# Nanobody substitutions against a DUF370 domain-containing protein

The target is a DUF370 domain-containing protein from a Candidatus Fermentithermobacillaceae bacterium.

Target sequence: MAPWIPLDSGHVIHEGDIVAVIDWTQGKASRANRELVSYARAHGFLIEEGNDPKSLVLTRDKVFLLRASTRSIRKKMDRT

Starting nanobody, numbered sequentially along the chain: EVQLVESGGGLVQAGGSLRLSCVASGISINSAFMAWYRQPPGNERDWVATILFDLTLYADSVKGRFTVSRDNAKNTLYLQMNSLEPEDTATYYCWDYLNRIWGQGTLVTVSS

Predicted complex (target, then binder):
Amino acid sequence: MAPWIPLDSGHVIHEGDIVAVIDWTQGKASRANRELVSYARAHGFLIEEGNDPKSLVLTRDKVFLLRASTRSIRKKMDRT
Amino acid sequence: EVQLVESGGGLVQAGGSLRLSCVASGISINSAFMAWYRQPPGNERDWVATILFDLTLYADSVKGRFTVSRDNAKNTLYLQMNSLEPEDTATYYCWDYLNRIWGQGTLVTVSS
Repeated sequence: MAPWIPLDSGHVIHEGDIVAVIDWTQGKASRANRELVSYARAHGFLIEEGNDPKSLVLTRDKVFLLRASTRSIRKKMDRT
Repeated sequence: EVQLVESGGGLVQAGGSLRLSCVASGISINSAFMAWYRQPPGNERDWVATILFDLTLYADSVKGRFTVSRDNAKNTLYLQMNSLEPEDTATYYCWDYLNRIWGQGTLVTVSS
């Protein structure tokens, strides 16, 4: 079984590269989480999946804003 | 030139505490996007904690026991490790996201 999570955008995330999965709701995002996204965007390591993302996924070298929920992502990661 | 130097590792008994330091040069730790990783003997590097401004994140295995912090005056990132377990034995590294730089690592050995 492949240890990767395909995204709607055509990108893939390898499960082993995931550092953190954070709930992201734009109207409720903490200042710290908003600053993380701004930092990643400004420095070219933000990958953003269209409008209305529900999760923020941090990997070793990139930050992803995804339409999938944190629950959905955790389910995909959690199958050993 | 960006450089990260870890220190503070050593031998400690289970249940004990250690504080690791990562001294940065060439960047300001205040605005740096930093992480701690660890590499157990014979294994891959595992994520431990991340900090950016007020954001702190922890691996489930260390939540409640480890705390990441920084001292901007000393340009230093810290990892306070409490209630250490033998499974915490590893070489600990700090990581800078922007420059993609690792430190040299500092060895922590937790004996039972």

Every structure and effect here is computed, with no laboratory measurement behind it.

## 1. R100N

R100N unfavorably shifts the starting design's predicted binding. It removes a positive charge from CDR3, but neither version settles into a reliable pose, so no contact explains the loss.

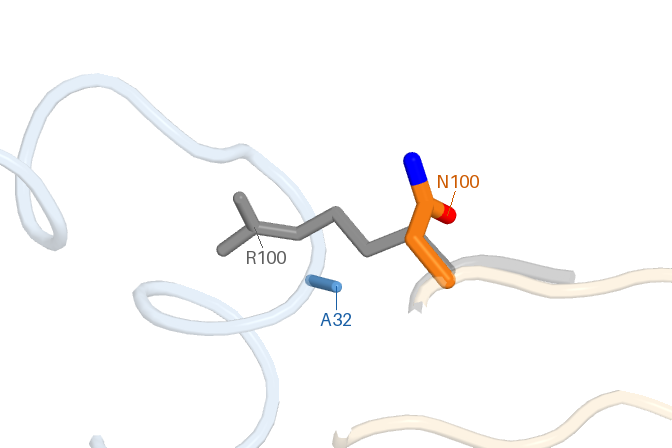
R100N near target Ala32, with the old binder overlaid on the new pose, the old side chain gray, the new one orange and the target blue. The close-ups each come from a single predicted structure, whose polar contacts are dashed; a bond that most other predictions lack is treated as absent in the text.

## 2. Y97E

Predicted engagement of the target wanes with Y97E. An acid replaces an aromatic ring in CDR3, and the binder's placement remains uncertain.

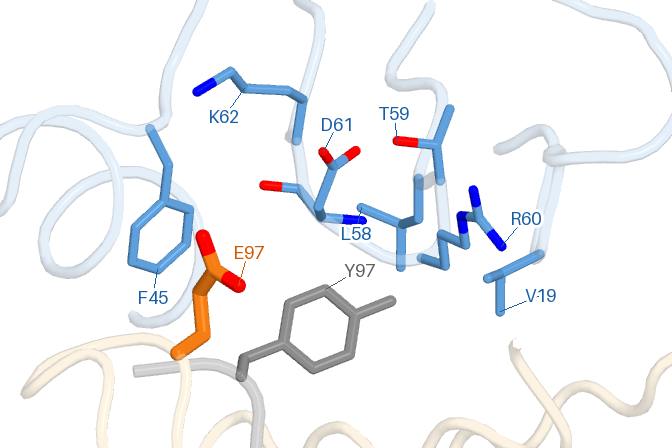
Y97E with target Phe45, Arg60, Asp61 and Lys62.

## 3. L52W

The L52W mutant seems, in the model, to bind less strongly than the starting design. The bulky indole in CDR2 brings no dependable pose to interpret.

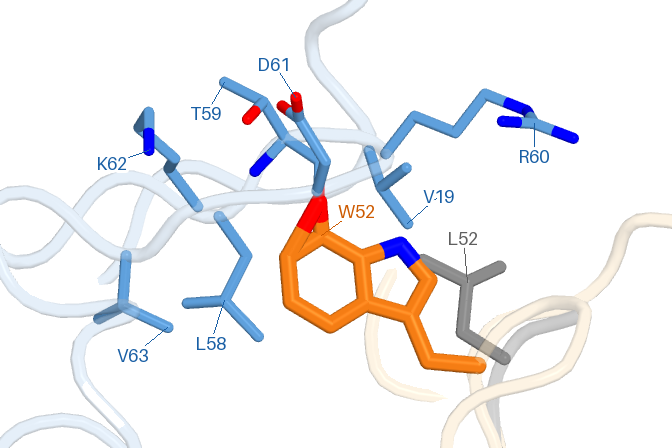
L52W near target Val19 and Leu58 through Val63, with the old binder overlaid on the new pose.

## 4. F53L

For F53L, the predicted effect on binding is neutral. This CDR2 position stays hydrophobic, the pose stays unresolved, and we keep phenylalanine.

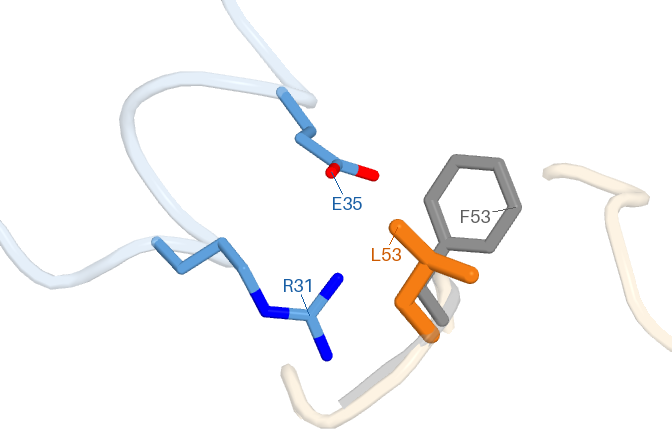
F53L with target Arg31 and Glu35.

## 5. L98F

Placing L98F in the starting design lowers predicted binding. CDR3 gains an aromatic ring, but I cannot assign it any contacts.

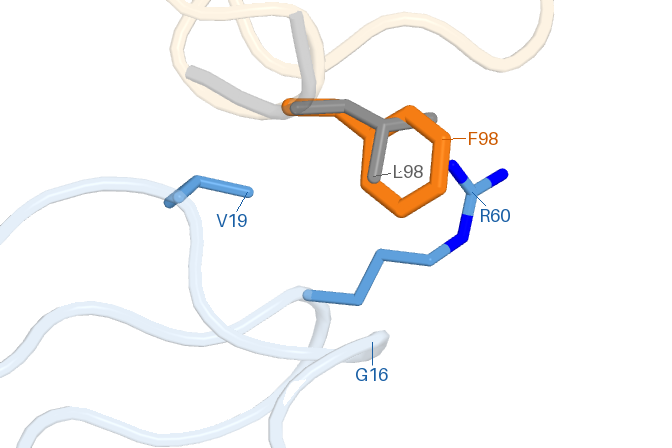
L98F near target Gly16, Val19 and Arg60, with the old binder overlaid on the new pose.

## 6. L52M

With L52M, modelled engagement weakens. Flexible methionine, like tryptophan before it, leaves the binder without a defined position on the target.

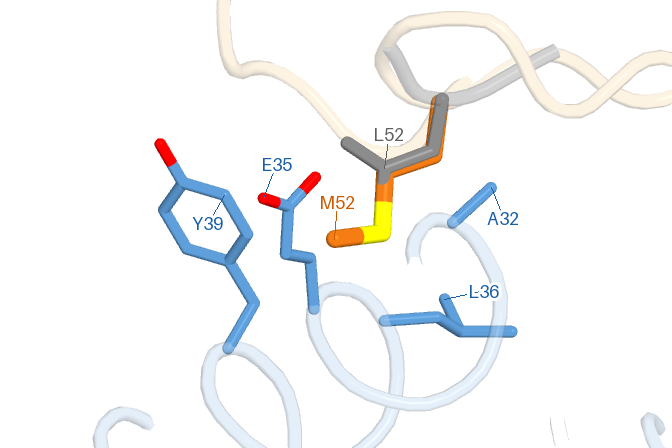
L52M with target Ala32, Glu35, Leu36 and Tyr39.

## 7. L98S

The L98S mutant is expected to bind less strongly than the starting design, which remains the best design so far. A small polar side chain replaces a hydrophobic one, again without an interpretable interface.

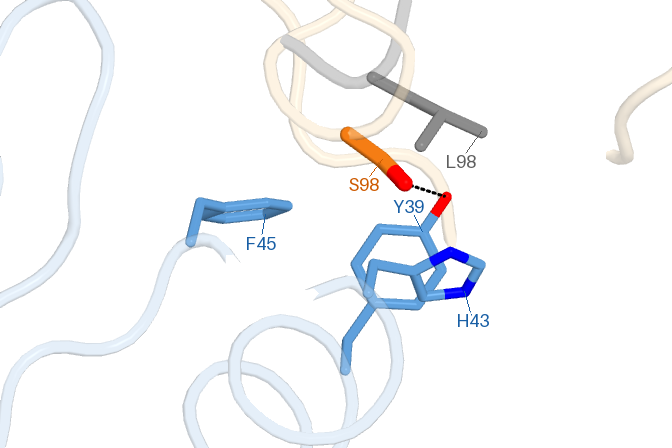
L98S with target Tyr39, His43 and Phe45.

## 8. F33L

For F33L, the predicted effect is strongly favorable, and we carry it forward. The binder now has a well-defined pose. Its Leu33, in CDR1, rests against the target's helical Leu36 and Tyr39 and the loop residue Phe45, with a backbone-mediated hydrogen bond to Tyr39. I infer that leucine fits this hydrophobic patch in a way the larger, rigid phenyl ring cannot.

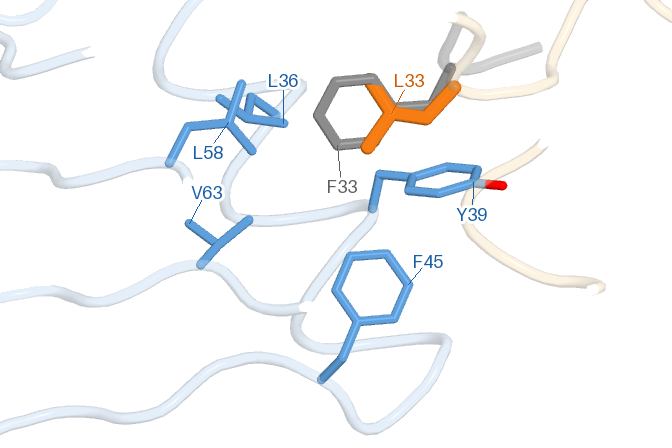
F33L with target Leu36, Tyr39 and Phe45.

## 9. L52F, F53K, Y97I and R100K

Together, L52F, F53K, Y97I and R100K shift predicted binding sharply upward, and all are kept.

In CDR2, Phe52 retains leucine's contacts with target Leu36 and Tyr39 and also reaches Glu35. Lys53 forms a salt bridge with that glutamate, a more natural partner for its charge than the phenyl ring that lay there.

In CDR3, Tyr97 touched target Leu58 and Arg60, whereas Ile97 lies against Phe45, Arg60 and Asp61. Arg100 formed a salt bridge with target Asp61 but sat close to the like-charged Lys62. Lys100 instead hydrogen-bonds to the Asp61 backbone, possibly easing that repulsion.

Elsewhere, binder Leu98 gains contact with target Phe45, and Trp102 with Arg60. Binder Leu33 loses its hydrogen bond, and Leu55 its packing against target Leu36. No single substitution can take the credit.

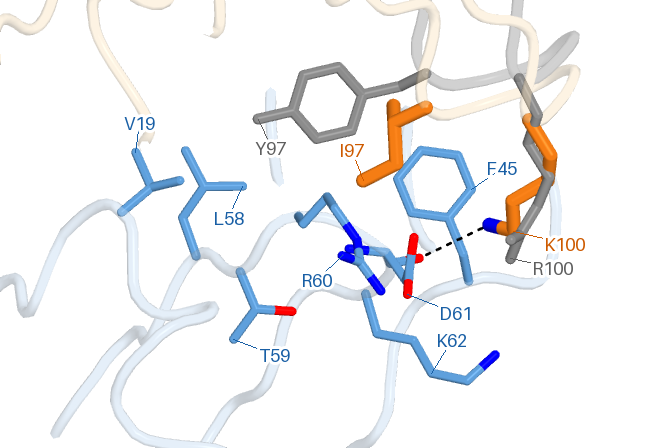
Y97I and R100K with target Phe45, Arg60, Asp61 and Lys62.

## 10. L55W, W95H, I97D and L98S

Predicted engagement falls steeply with L55W, W95H, I97D and L98S, and the pose becomes unreliable. Binder Leu55 only grazed the target helix, but the others were well engaged. Trp95 lay against target Arg60 and hydrogen-bonded to its backbone, Ile97 touched Phae45's ring and the Arg60–Asp61 loop, and Leu98 touched His43 and Phe45. Making this much of CDR3 polar, with an acid beside target Asp61, is a plausible cause, though the effects are inseparable.

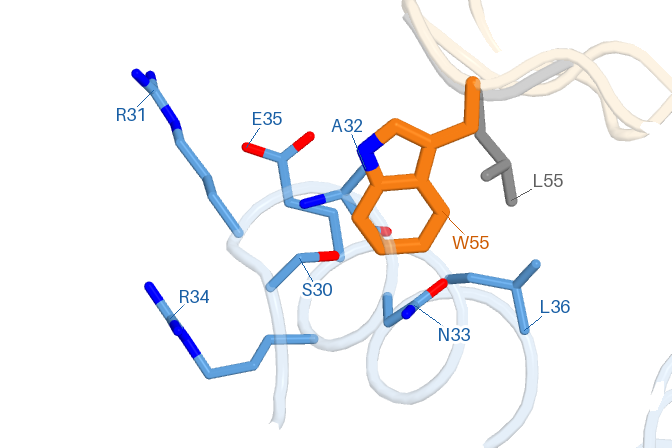
L55W near target Ala32, Asn33 and Leu36, with the mutant overlaid on the earlier design's pose.

## 11. S31T, A32G, L33I and K53V

The mutant combining S31T, A32G, L33I and K53V is predicted to bind far less strongly than the best design so far. Binder positions 31 and 32 merely brush target Tyr39, before and after. Ile33 keeps the Leu36 and Tyr39 contacts and picks up Phe45, which binder Leu98 loses. Val53 cannot replace lysine's salt bridge to target Glu35 and makes no lasting contact. That is the most visible loss, although isoleucine's different branching or glycine's flexibility may also matter.

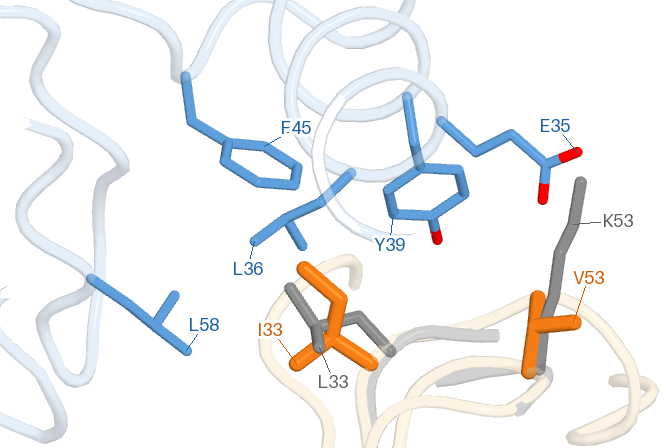
L33I and K53V with target Glu35, Leu36, Tyr39 and Phe45.

## 12. L98A

For L98A, the binding prediction is favorable, and this becomes the best design so far. Leucine touched target His43 and Phe45, while alanine touches His43 and Tyr39. A methyl group may let CDR3 sit more comfortably against the helix. Small size alone may not suffice, since serine lowered the prediction here, albeit in the starting design with its uncertain pose.

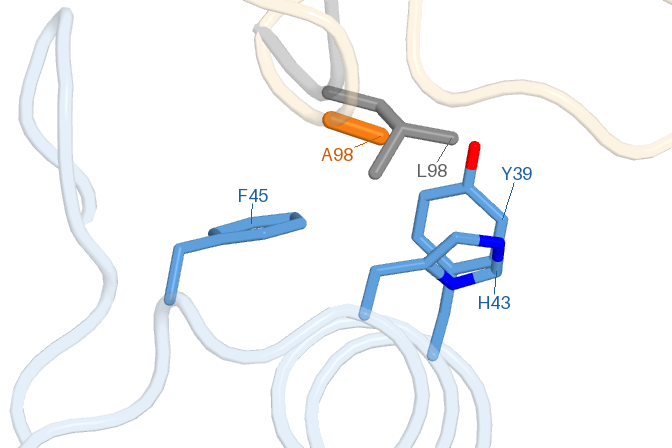
L98A with target Tyr39, His43 and Phe45.

## 13. L33R

Introducing L33R greatly reduces predicted binding. Leucine was nestled against target Leu36 and Tyr39, and with arginine no reliable pose remains. A long, charged side chain is presumably hard to bury in a patch that also disfavors phenylalanine.

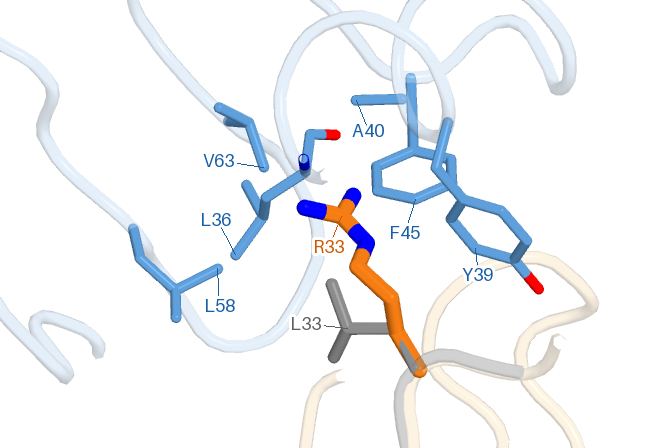
L33R near target Leu36, Tyr39 and Phe45, with the mutant overlaid on the earlier design's pose.

## 14. S31T, K53R, I97F and A98I

Modelled engagement drops markedly with S31T, K53R, I97F and A98I. Binder Thr31 still only skims target Tyr39, and Arg53 preserves the Glu35 salt bridge. Phe97 keeps isoleucine's contacts with target Phe45 and Arg60 through Lys62, adding Leu58. Ile98 adds target Phe45 to Tyr39 and His43. Meanwhile, binder Lys100 loses its hydrogen bond to the Asp61 backbone. The extra bulk may displace CDR3, so touching more of the target need not mean fitting it better.

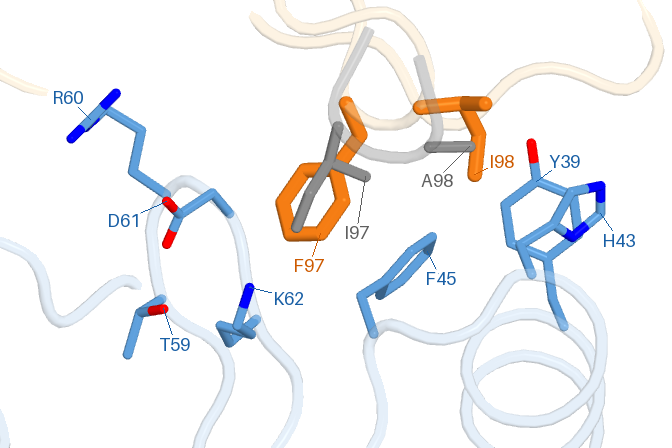
I97F and A98I with target Tyr39, His43, Phe45 and Thr59 through Lys62.

## 15. K53R

K53R alone is expected to bind about as strongly as the best design so far, so lysine stays. Either side chain pairs with target Glu35, suggesting that charge matters more than shape. This also makes K53R an unlikely sole cause of the previous mutant's decline.

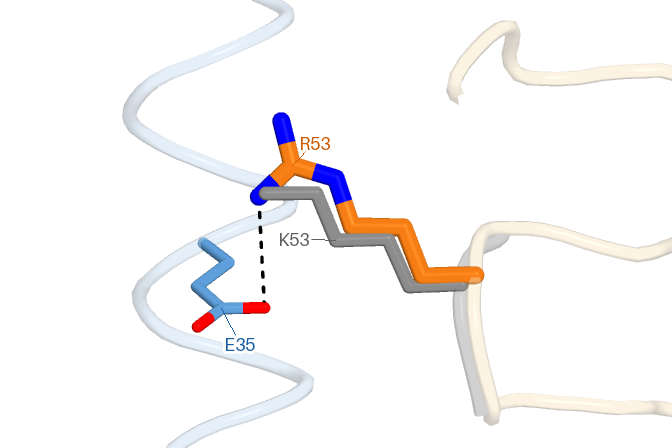
K53R with target Glu35.

## 16. D54E, L55F, L57F and K100I

For D54E, L55F, L57F and K100I, the predicted effect is strongly unfavorable. The leucines had only glancing contacts, whereas Phe55 rests on target Ala32 and Asn33, and Phe57 on Val19, Ala20, Ile22 and Leu58.

However, binder Asp54 had a salt bridge to target Arg31, and the longer Glu54 lies against Ala32 instead. Ile100 loses lysine's hydrogen bond to the Asp61 backbone, with no steady replacement. Binder Trp95 also loses its packing on target Arg60, and Ile97 its contact with Lys62. The added aromatic surface apparently cannot repay these combined losses.

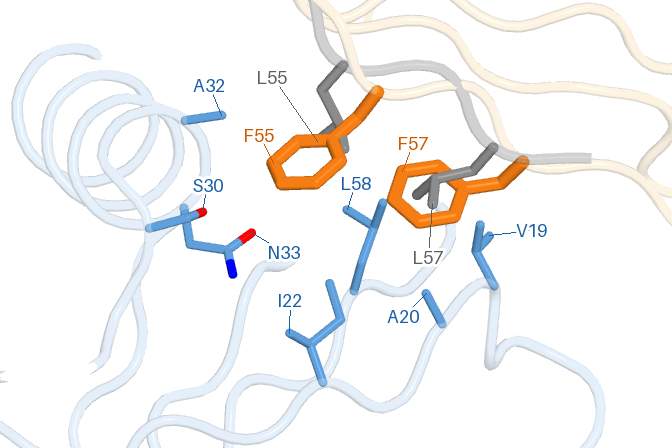
L57F and L55F with target Val19, Ala20, Ile22, Ala32, Asn33 and Leu58.

## 17. S31D

S31D leaves predicted binding about where it was, and serine is retained. Both side chains make only marginal contact with target Tyr39, so the new charge probably sits at the solvent-exposed rim.

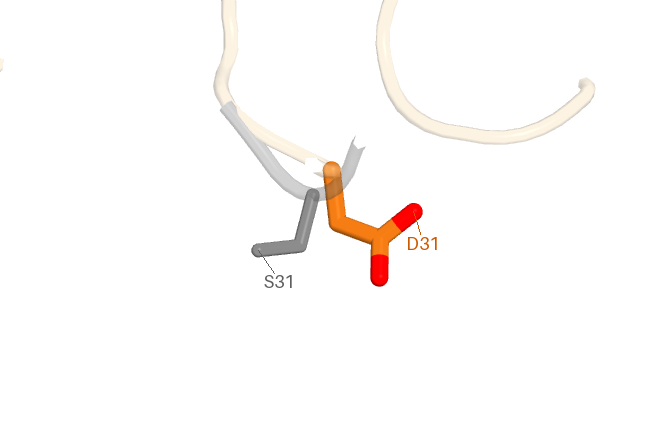
S31D, with no target residue close enough to be drawn.

## 18. S31Y, L33F, L57G and I97M

With S31Y, L33F, L57G and I97M, predicted engagement wanes sharply and the defined pose disappears. Binder Ser31 and Leu57 were peripheral, but Leu33 sat against target Leu36 and Tyr39, and Ile97 against Phe45 and Arg60 through Lys62. Restoring Phe33 is my leading suspect, given the earlier gain from F33L alone, though the other substitutions may contribute.

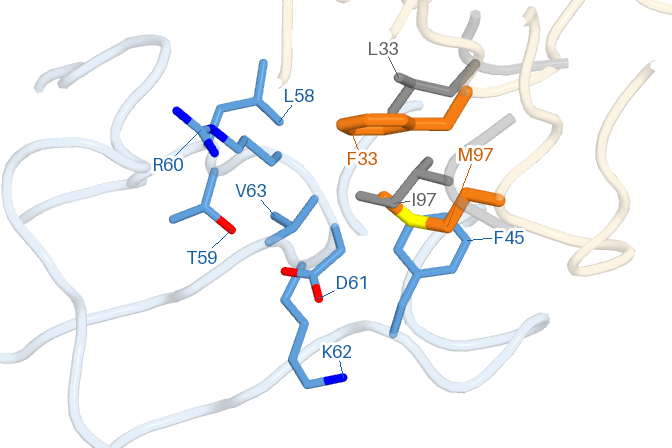
L33F and I97M with target Phe45 and Leu58 through Val63.

## What this target wants from a binder

The best design overall is mutant 12, carrying F33L, L52F, F53K, Y97I, L98A and R100K. It has a well-defined modelled interface and far better predicted binding than the starting nanobody.

Final sequence: EVQLVESGGGLVQAGGSLRLSCVASGISINSALMAWYRQPPGNERDWVATIFKDLTLYADSVKGRFTVSRDNAKNTLYLQMNSLEPEDTATYYCWDIANKIWGQGTLVTVSS

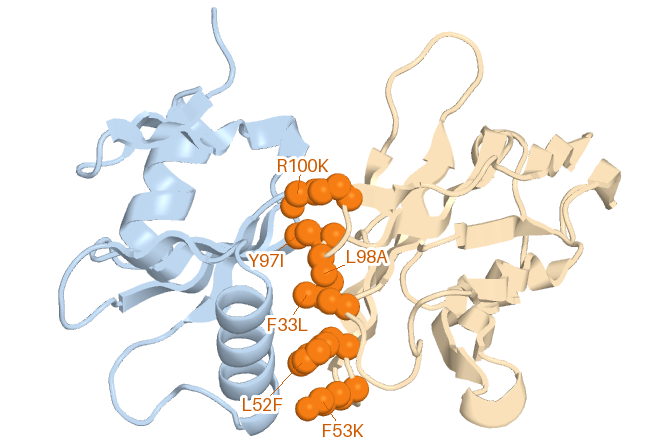
The final complex, with the target pale blue, the binder pale orange and side chains that differ from the start as orange spheres.

The predictions favor hydrophobic cover for the target helix: binder Leu33 and Phe52 against Leu36 and Tyr39, and a small, nonpolar Ala98 against Tyr39 and His43. Only Leu33 and Ala98 have gains attributable to a single substitution. Complementary charges flank this patch, with lysine or arginine at binder position 53 for target Glu35, and Asp54 for target Arg31.

Around the target's Arg60–Asp61 loop, the predictions favor aliphatic Ile97, which also touches target Phe45, and hydrogen bonds from binder Trp95 and Lys100 to the loop backbone. The binder's framework completes the interface, with Tyr37 and Trp102 against target Arg60, and Trp47 against target Val19.

The models argue most directly against phenylalanine or arginine at binder position 33. The combined mutants also caution against enlarging positions 97 and 98 together, making the hydrophobic face of CDR3 polar, or trading salt bridges and backbone hydrogen bonds for extra hydrophobic contact.